The target was a bacterial GTP pyrophosphokinase, or possibly a single domain of that enzyme, and the binder was a helical minibinder of 63 residues. The binding site was a largely helical surface near the target's N-terminus, where hydrophobic side chains were bordered by polar and charged residues. All structures and outcomes described here were computed, and none was measured in an experiment.

Target sequence: MSTLEKAIGIACKAHKGKKDKAGTSYILHPLRVMMRMDSPREMMVAVMHDVVEDSEKWTLQKLNDEGFDQEVIKAIDALTKRGEETYMEFIERVSQNKIGIKVKLADLEDNMNIMRLGNLTEKDVARIDKYHHAWRFLRKDLQED

Starting binder sequence: SDDMLEQVFKAVNENGEVDREAFEELLKSYPEDERAEIEEILTLIAPGFRKYARLVRRERRRR

Co-folded model of the target and the binder:
Amino acid sequence: MSTLEKAIGIACKAHKGKKDKAGTSYILHPLRVMMRMDSPREMMVAVMHDVVEDSEKWTLQKLNDEGFDQEVIKAIDALTKRGEETYMEFIERVSQNKIGIKVKLADLEDNMNIMRLGNLTEKDVARIDKYHHAWRFLRKDLQED
Amino acid sequence: SDDMLEQVFKAVNENGEVDREAFEELLKSYPEDERAEIEEILTLIAPGFRKYARLVRRERRRR
Repeated sequence: MSTLEKAIGIACKAHKGKKDKAGTSYILHPLRVMMRMDSPREMMVAVMHDVVEDSEKWTLQKLNDEGFDQEVIKAIDALTKRGEETYMEFIERVSQNKIGIKVKLADLEDNMNIMRLGNLTEKDVARIDKYHHAWRFLRKDLQED
Repeated sequence: SDDMLEQVFKAVNENGEVDREAFEELLKSYPEDERAEIEEILTLIAPGFRKYARLVRRERRRR
């Protein structure tokens, strides 16, 4: 079994039953982000980027036990927001990881796609503004690399 | 819905090859209004496996 096959299987299990704001299966989001990546490790990180955050069953240790290498695990850790962090503190920590930057940029771009929203509410506009600010911050770091 | 994801996953091997007859039978087992989403999931997973295989080969040549 390829490590990508295992990664997709884990993401499917972790997001079982979860829907996005438009009422479609949440798994489509990590799959779309995965398709924008340019390396095997980036693809695995992208498809699993919310697994630890979204599932009580999946921890960084369990991903290690499944045989994912430390570069993948460290990137997923970087992409998992901690309870004590502000959003921009989290984004700054993401900026310290090269795979994390690429995955988060694609994640933000997918989440800012207003064409998948029904009504564009004031809360949606505020969320998109926050995401756009993070996106601009991370794009600057990517260019400096 | 959740069982759907696992069944789509089984219709595609790790090389991105799709068993078309198995997939068509899978679609028939679901209500018509769910089939577009099932097809969308396939259009991401199958090319995803093919892309991954290509990228793995490229990395091995550059090492």

In the starting model, the binder's third helix supplied most of the interface. Its Glu37 hydrogen-bonded to target Ser25, and its Glu40, Ile41, Leu44 and Ile45 covered target Ile27, Leu28, Leu31 and Arg32. Further along, binder Phe49, Lys51, Tyr52, Leu55, Val56 and Glu59 met the target's N-terminal residues and the stretch from Met35 to Met44. Leu5 and Phe9 of the binder's first helix lay against target Ile8, Gly9 and Cys12. Each round tested one mutation against the parent sequence, meaning the best design up to that point.

In round 1, A53S was predicted to be tolerated. Binder position 53 lay in the third helix, and neither alanine nor serine made a lasting contact with the target from there. The added hydroxyl group had no partner across the interface, which probably explained the lack of change. The starting design remained the parent sequence.

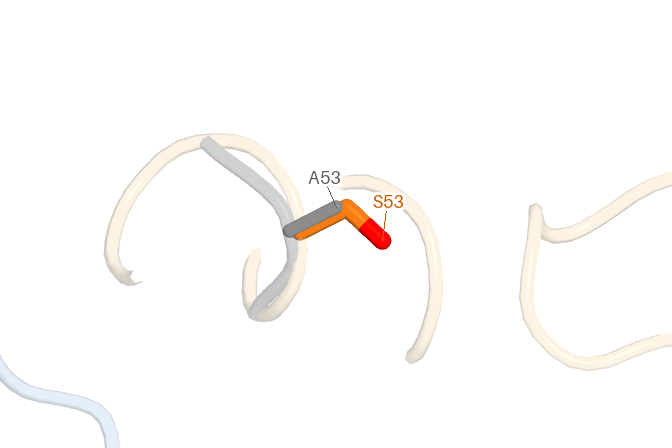
Binder mutation A53S, with no target residue close enough to draw; in the close-ups the old side chain is gray, the new one orange and target residues blue. Dashes in these pictures mark polar contacts in a single prediction; the text counts only contacts that most of the models share.

Round 2 tested L44E, which was predicted to be severely damaging. In the third helix, binder Leu44 had rested against target Leu31 and Arg32. With glutamate in its place, the binder could not be positioned reliably on the target, so no new contacts could be assigned. A likely cause was the cost of burying a carboxylate against a hydrophobic surface, which the nearby arginine apparently did not offset. Leucine was retained.

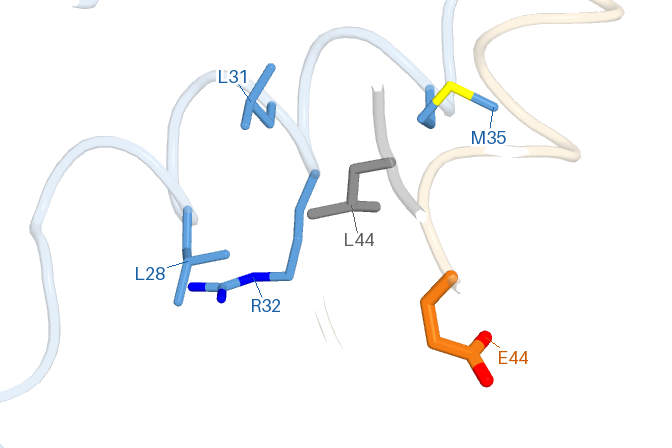
L44E, with the variant laid onto the earlier design's pose beside target Leu28, Leu31, Arg32 and Met35.

The D2N mutation of round 3 was predicted to be tolerated. Binder Asp2, in the N-terminal loop, lay against target Lys16, and asparagine did the same. The amide preserved the size of the side chain while removing its negative charge, suggesting that attraction to the lysine contributed little here. The parent sequence was unchanged.

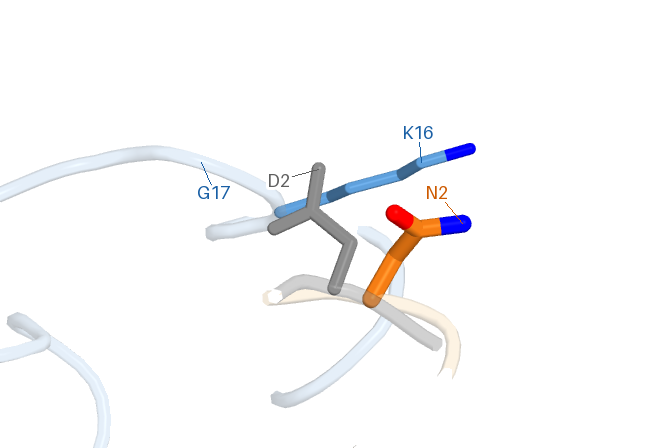
D2N beside target Lys16 and Gly17.

E14A, in round 4, was also predicted to be tolerated. Binder Glu14 sat in a loop after the first helix and only grazed target Met1 and Ser2, while alanine made similarly marginal contact with Ser2 and Glu5. This peripheral side chain appeared to offer little that truncation could remove. The mutation was not carried forward.

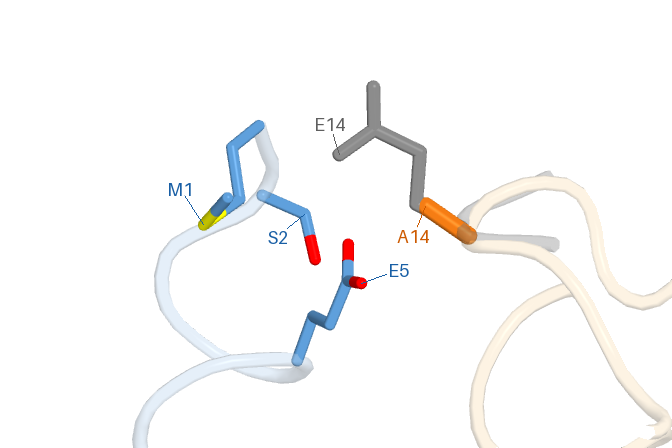
E14A near target Met1, Ser2 and Glu5.

In round 5, P47A was predicted to be advantageous. Binder Pro47, within the third helix, had only brushed target Met35, whereas alanine settled against it. Binder Lys51 also gained contact with Met35 and binder Glu14 with target Glu5, although binder Leu44 lost contact with target Arg32. Proline lacks the backbone amide hydrogen needed for regular helical hydrogen bonding, so alanine may have let the helix fit more closely around the methionine. This variant became the parent sequence.

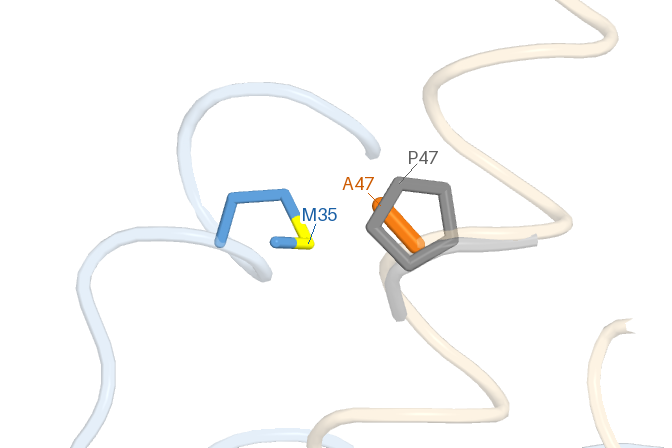
P47A beside target Met35.

Round 6 introduced E39V, and the mutation was predicted to be advantageous. Neither glutamate nor valine at this position in the binder's third helix had a persistent contact with the target, so the contacts did not explain the gain. Removing a negative charge from an acidic stretch of the helix, or altering packing within the binder, might have contributed. The parent sequence now carried both P47A and E39V.

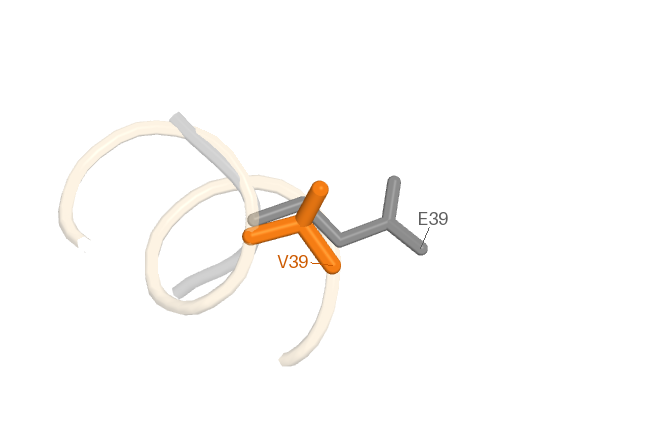
E39V, with no target residue close enough to draw.

For E14P in round 7, the predicted effect was severely damaging. In the parent sequence, the binder's loop residue Glu14 lay against target Glu5 despite their like charges, and proline made no sustained contact. Binder Asp3 also parted from target Lys16, and binder Leu5 from target Cys12 and Ile27. Because alanine had been tolerated here in the starting design, loss of the glutamate was an unlikely explanation. Proline more plausibly constrained the loop backbone and disturbed the placement of the first helix. The mutation was discarded.

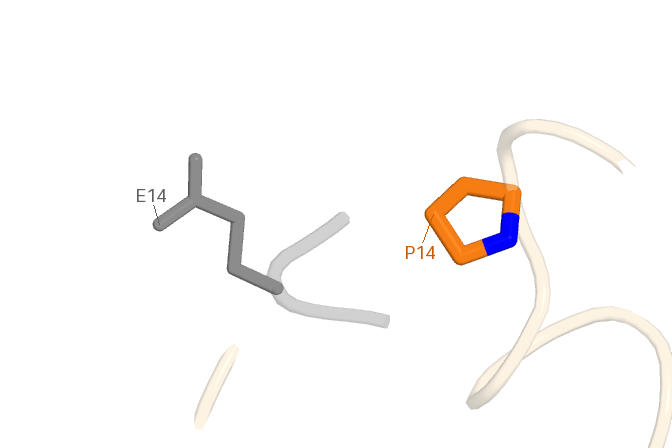
E14P, with the old binder laid onto the new pose and no target residue close enough to draw.

In round 8, L55M was predicted to be tolerated. Methionine reproduced the contacts that binder Leu55 made from the third helix with target Asp38, Ser39, Pro40 and Met43. The hydrogen bond from binder Arg58 to the backbone of target Asp38 disappeared without an evident penalty. Either hydrophobic side chain seemed able to cover this patch, and the parent sequence kept leucine.

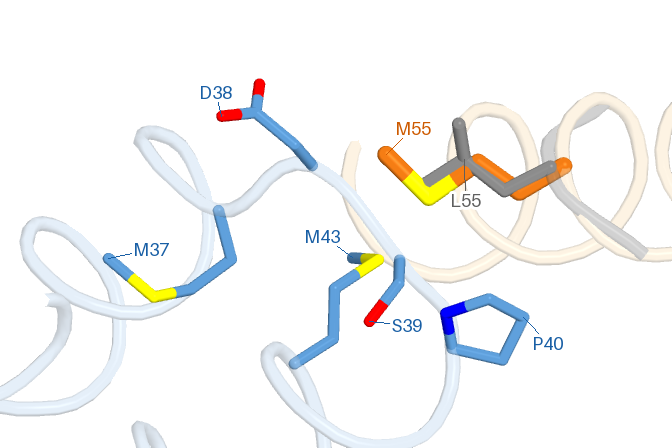
L55M beside target Met37, Asp38, Ser39, Pro40 and Met43.

The prediction for round 9 was that F49L would be tolerated. Leucine at this third-helix position of the binder met the same target residues as phenylalanine, namely Leu4, Glu5 and Ile8, although binder Lys51 lost its packing against target Met35. The result suggested that an aliphatic side chain could serve this surface about as well as an aromatic ring. With no gain, phenylalanine stayed.

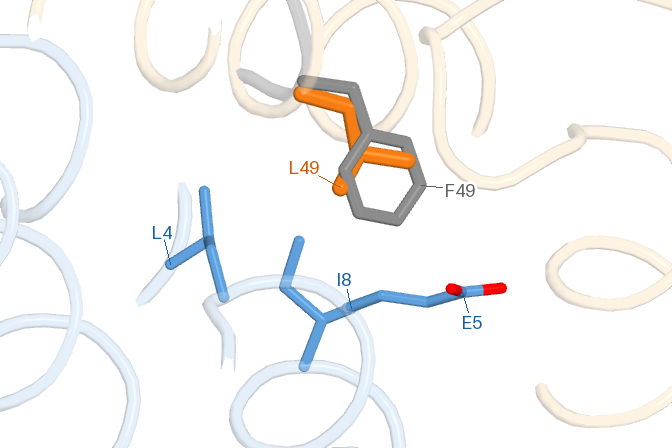
F49L beside target Leu4, Glu5 and Ile8.

Round 10 reversed a charge with E40K, which was predicted to be tolerated. Binder Glu40, in the third helix, had packed against target Leu28, whereas lysine made only glancing contact with it. A leucine offers no partner for either charge, which was consistent with the indifference to the reversal. The parent sequence did not change.

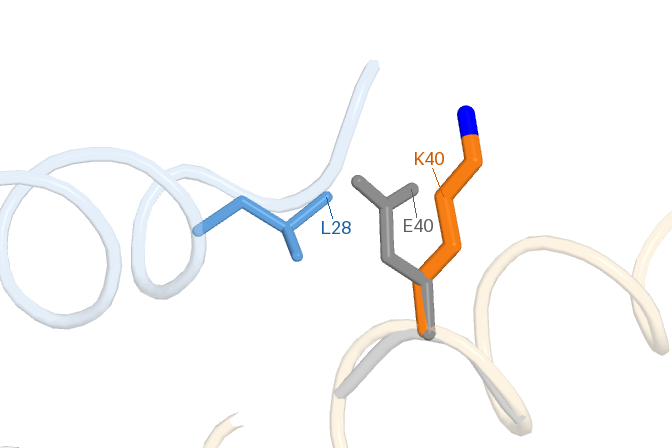
E40K near target Leu28.

F9L was predicted to be tolerated in round 11. From the binder's first helix, Phe9 had covered target Glu5, Ile8 and Gly9. Leucine gave up those contacts and instead met target Cys12, further along the same target helix. One set of nonpolar contacts may have substituted for the other. The mutation was not adopted.

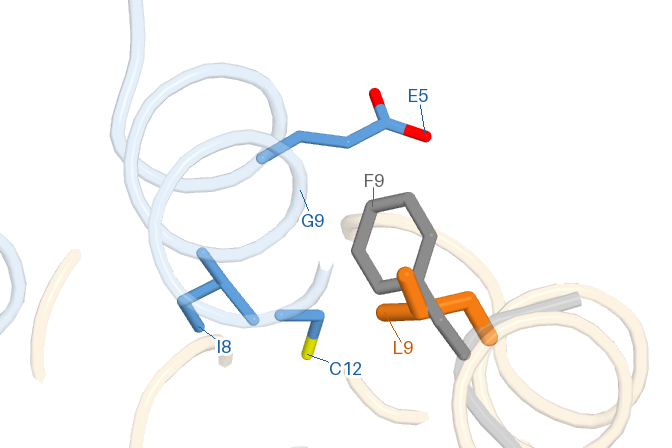
F9L near target Glu5, Ile8, Gly9 and Cys12.

In round 12, the predictions classed L27Y as tolerated. Binder Leu27 belonged to the second helix and did not engage the target, and neither did the tyrosine that replaced it. The binder apparently had room for the larger, more polar side chain, but the interface gained nothing from it. The parent sequence was kept.

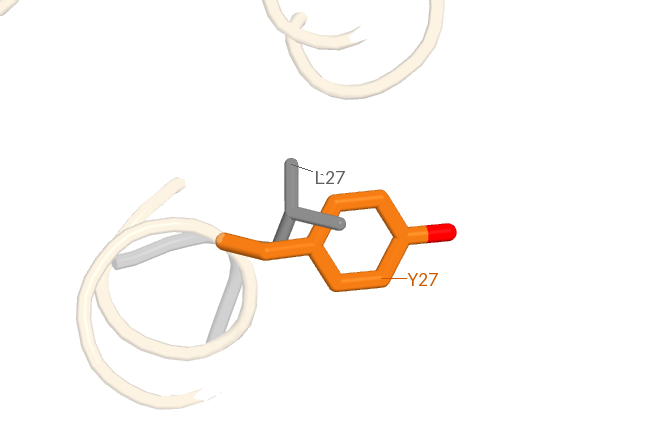
Binder mutation L27Y, with no target residue close enough to draw.

Round 13 examined I45V, which was predicted to be damaging. Binder Ile45 reached from the third helix to target Ile8 and Leu31, and valine still touched both. Elsewhere, the contact with target Lys16 passed from binder Asp3 to Asp2. Since the partners of position 45 were unchanged, the contacts alone did not account for the decline. Valine is shorter by a methylene group and may have filled the space between these hydrophobic target residues less completely. Isoleucine was retained.

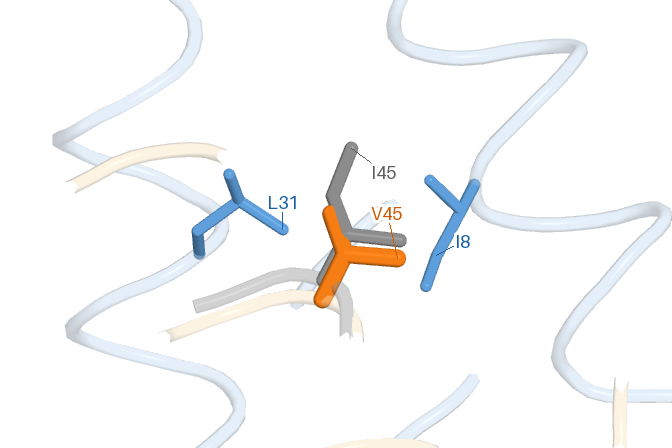
I45V beside target Ile8 and Leu31.

The L44F mutation of round 14 was predicted to be tolerated. In the parent sequence, binder Leu44 contacted target Leu31, and the larger phenylalanine extended this to Leu28, Arg32 and Met35. The broader footprint brought no predicted improvement, so leucine remained. Taken with the glutamate variant, this suggested that position 44 needed hydrophobic character but allowed some latitude in size.

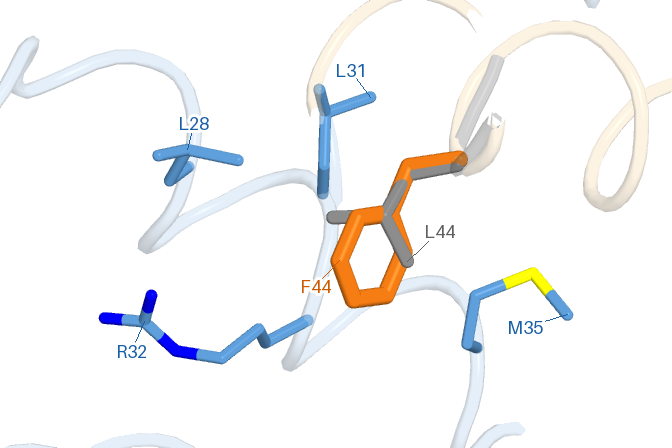
L44F beside target Leu28, Leu31, Arg32 and Met35.

In round 15, E40D was predicted to be tolerated. Aspartate kept the negative charge of binder Glu40 on a shorter side chain, which scarcely reached target Leu28. As with lysine, loosening this contact had no evident cost, implying that it contributed little. The parent sequence retained glutamate.

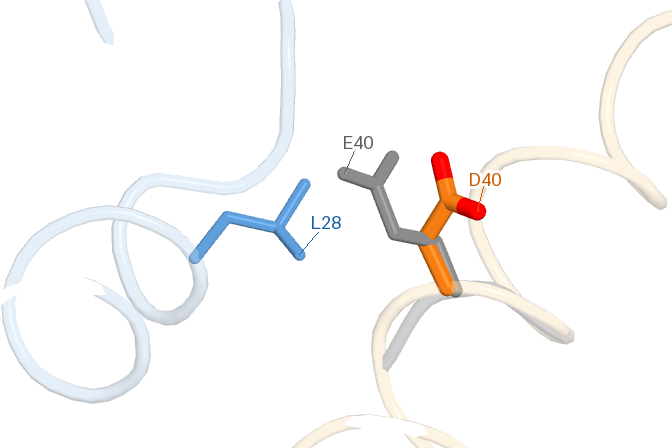
E40D near target Leu28.

R58F followed in round 16 and was predicted to be tolerated. Near the end of the third helix, binder Arg58 had donated a hydrogen bond to the backbone of target Asp38. Phenylalanine could not form that bond and found no stable contact in its place. The bond thus appeared dispensable, as it had with L55M, perhaps because water competes effectively for polar groups at the edge of an interface. The mutation was not kept.

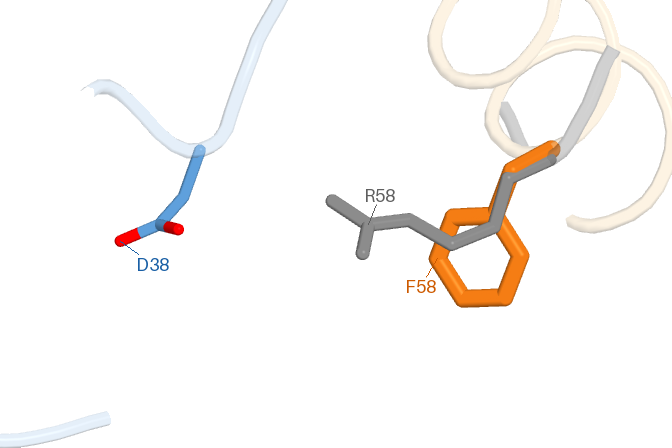
R58F near target Asp38.

In round 17, V12I was predicted to be damaging. Binder position 12 lay in the loop following the first helix, and neither valine nor isoleucine had a regular partner on the target. Binder Asp3 nevertheless lost contact with target Lys16, and binder Glu14 with target Glu5. These peripheral losses did not clearly explain the result, but they suggested that the extra bulk may have shifted the binder's N-terminal region. The parent sequence kept valine.

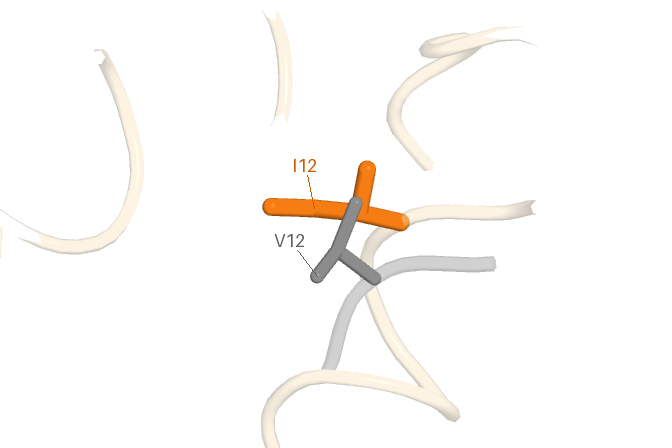
V12I, with no target residue close enough to draw.

Round 18 tested E40A, and the computed outcome placed it among the tolerated mutations. Alanine removed both the charge and most of the length of binder Glu40, leaving only faint contact with target Leu28. Lysine, aspartate and alanine had now all performed about as well as glutamate, indicating that neither charge nor reach mattered much here. The parent sequence was again unchanged.

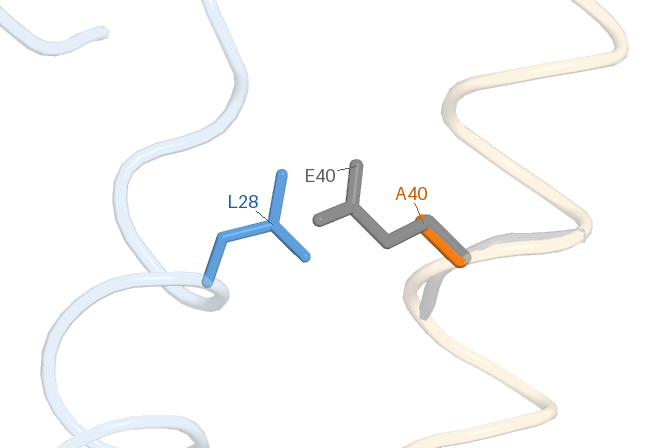
E40A near target Leu28.

In round 19, D3L was predicted to be tolerated. Binder Asp3, in the N-terminal loop, had lain against target Lys16, whereas leucine held no consistent contact. Binder Leu5 gained contacts with target Gly9 and Lys13 but lost target Ile27, and binder Tyr52 lost target Thr3. These changes may have offset one another, and the Lys16 contact did not appear essential. The mutation was not carried forward.

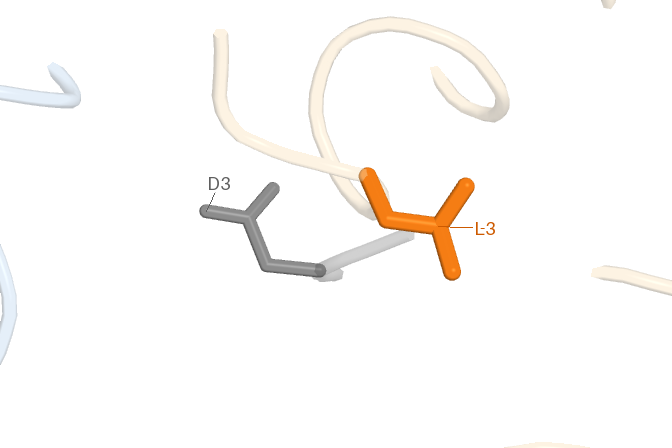
D3L, with the old binder laid onto the new pose and no target residue close enough to draw.

The best design overall was the parent sequence established in round 6, carrying P47A and E39V. It was predicted to improve on the starting design, and its interface was modelled with confidence.

Final binder sequence: SDDMLEQVFKAVNENGEVDREAFEELLKSYPEDERAEIVEILTLIAAGFRKYARLVRRERRRR

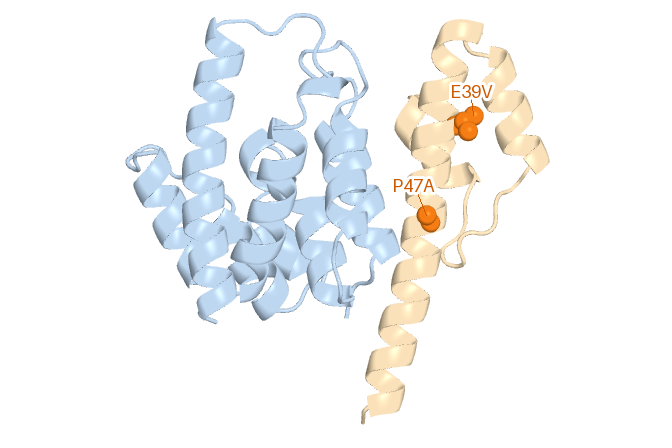
The whole final complex, with the target in pale blue, the binder in pale orange and the side chains changed by P47A and E39V as orange spheres.

Overall, the predictions favored a binder whose third helix laid nonpolar side chains across target Leu4, Ile8, Leu31, Met35 and Pro40. Binder position 44 called for a sizeable hydrophobic residue, either leucine or phenylalanine, against target Leu31. Isoleucine was preferred to valine at position 45, and alanine to proline at position 47 beside target Met35. Binder positions 9 and 49 accepted phenylalanine or leucine, and position 55 accepted leucine or methionine. Valine was favored over glutamate at position 39, for reasons the contacts did not reveal.

The final model also featured hydrogen bonds from binder Glu37 to target Ser25 and from binder Lys51 to the backbone of target Met35 and Met37, along with packing by binder Leu5, Ile41, Tyr52, Val56 and Glu59. These positions were never mutated, so their side-chain requirements remained untested. Binder positions 2, 3, 27, 40, 53 and 58 accepted every substitution tried. The changes that the predictions argued against were a negative charge at binder position 44, a shorter side chain at position 45, and, in the loop after the first helix, added bulk at position 12 or proline at position 14.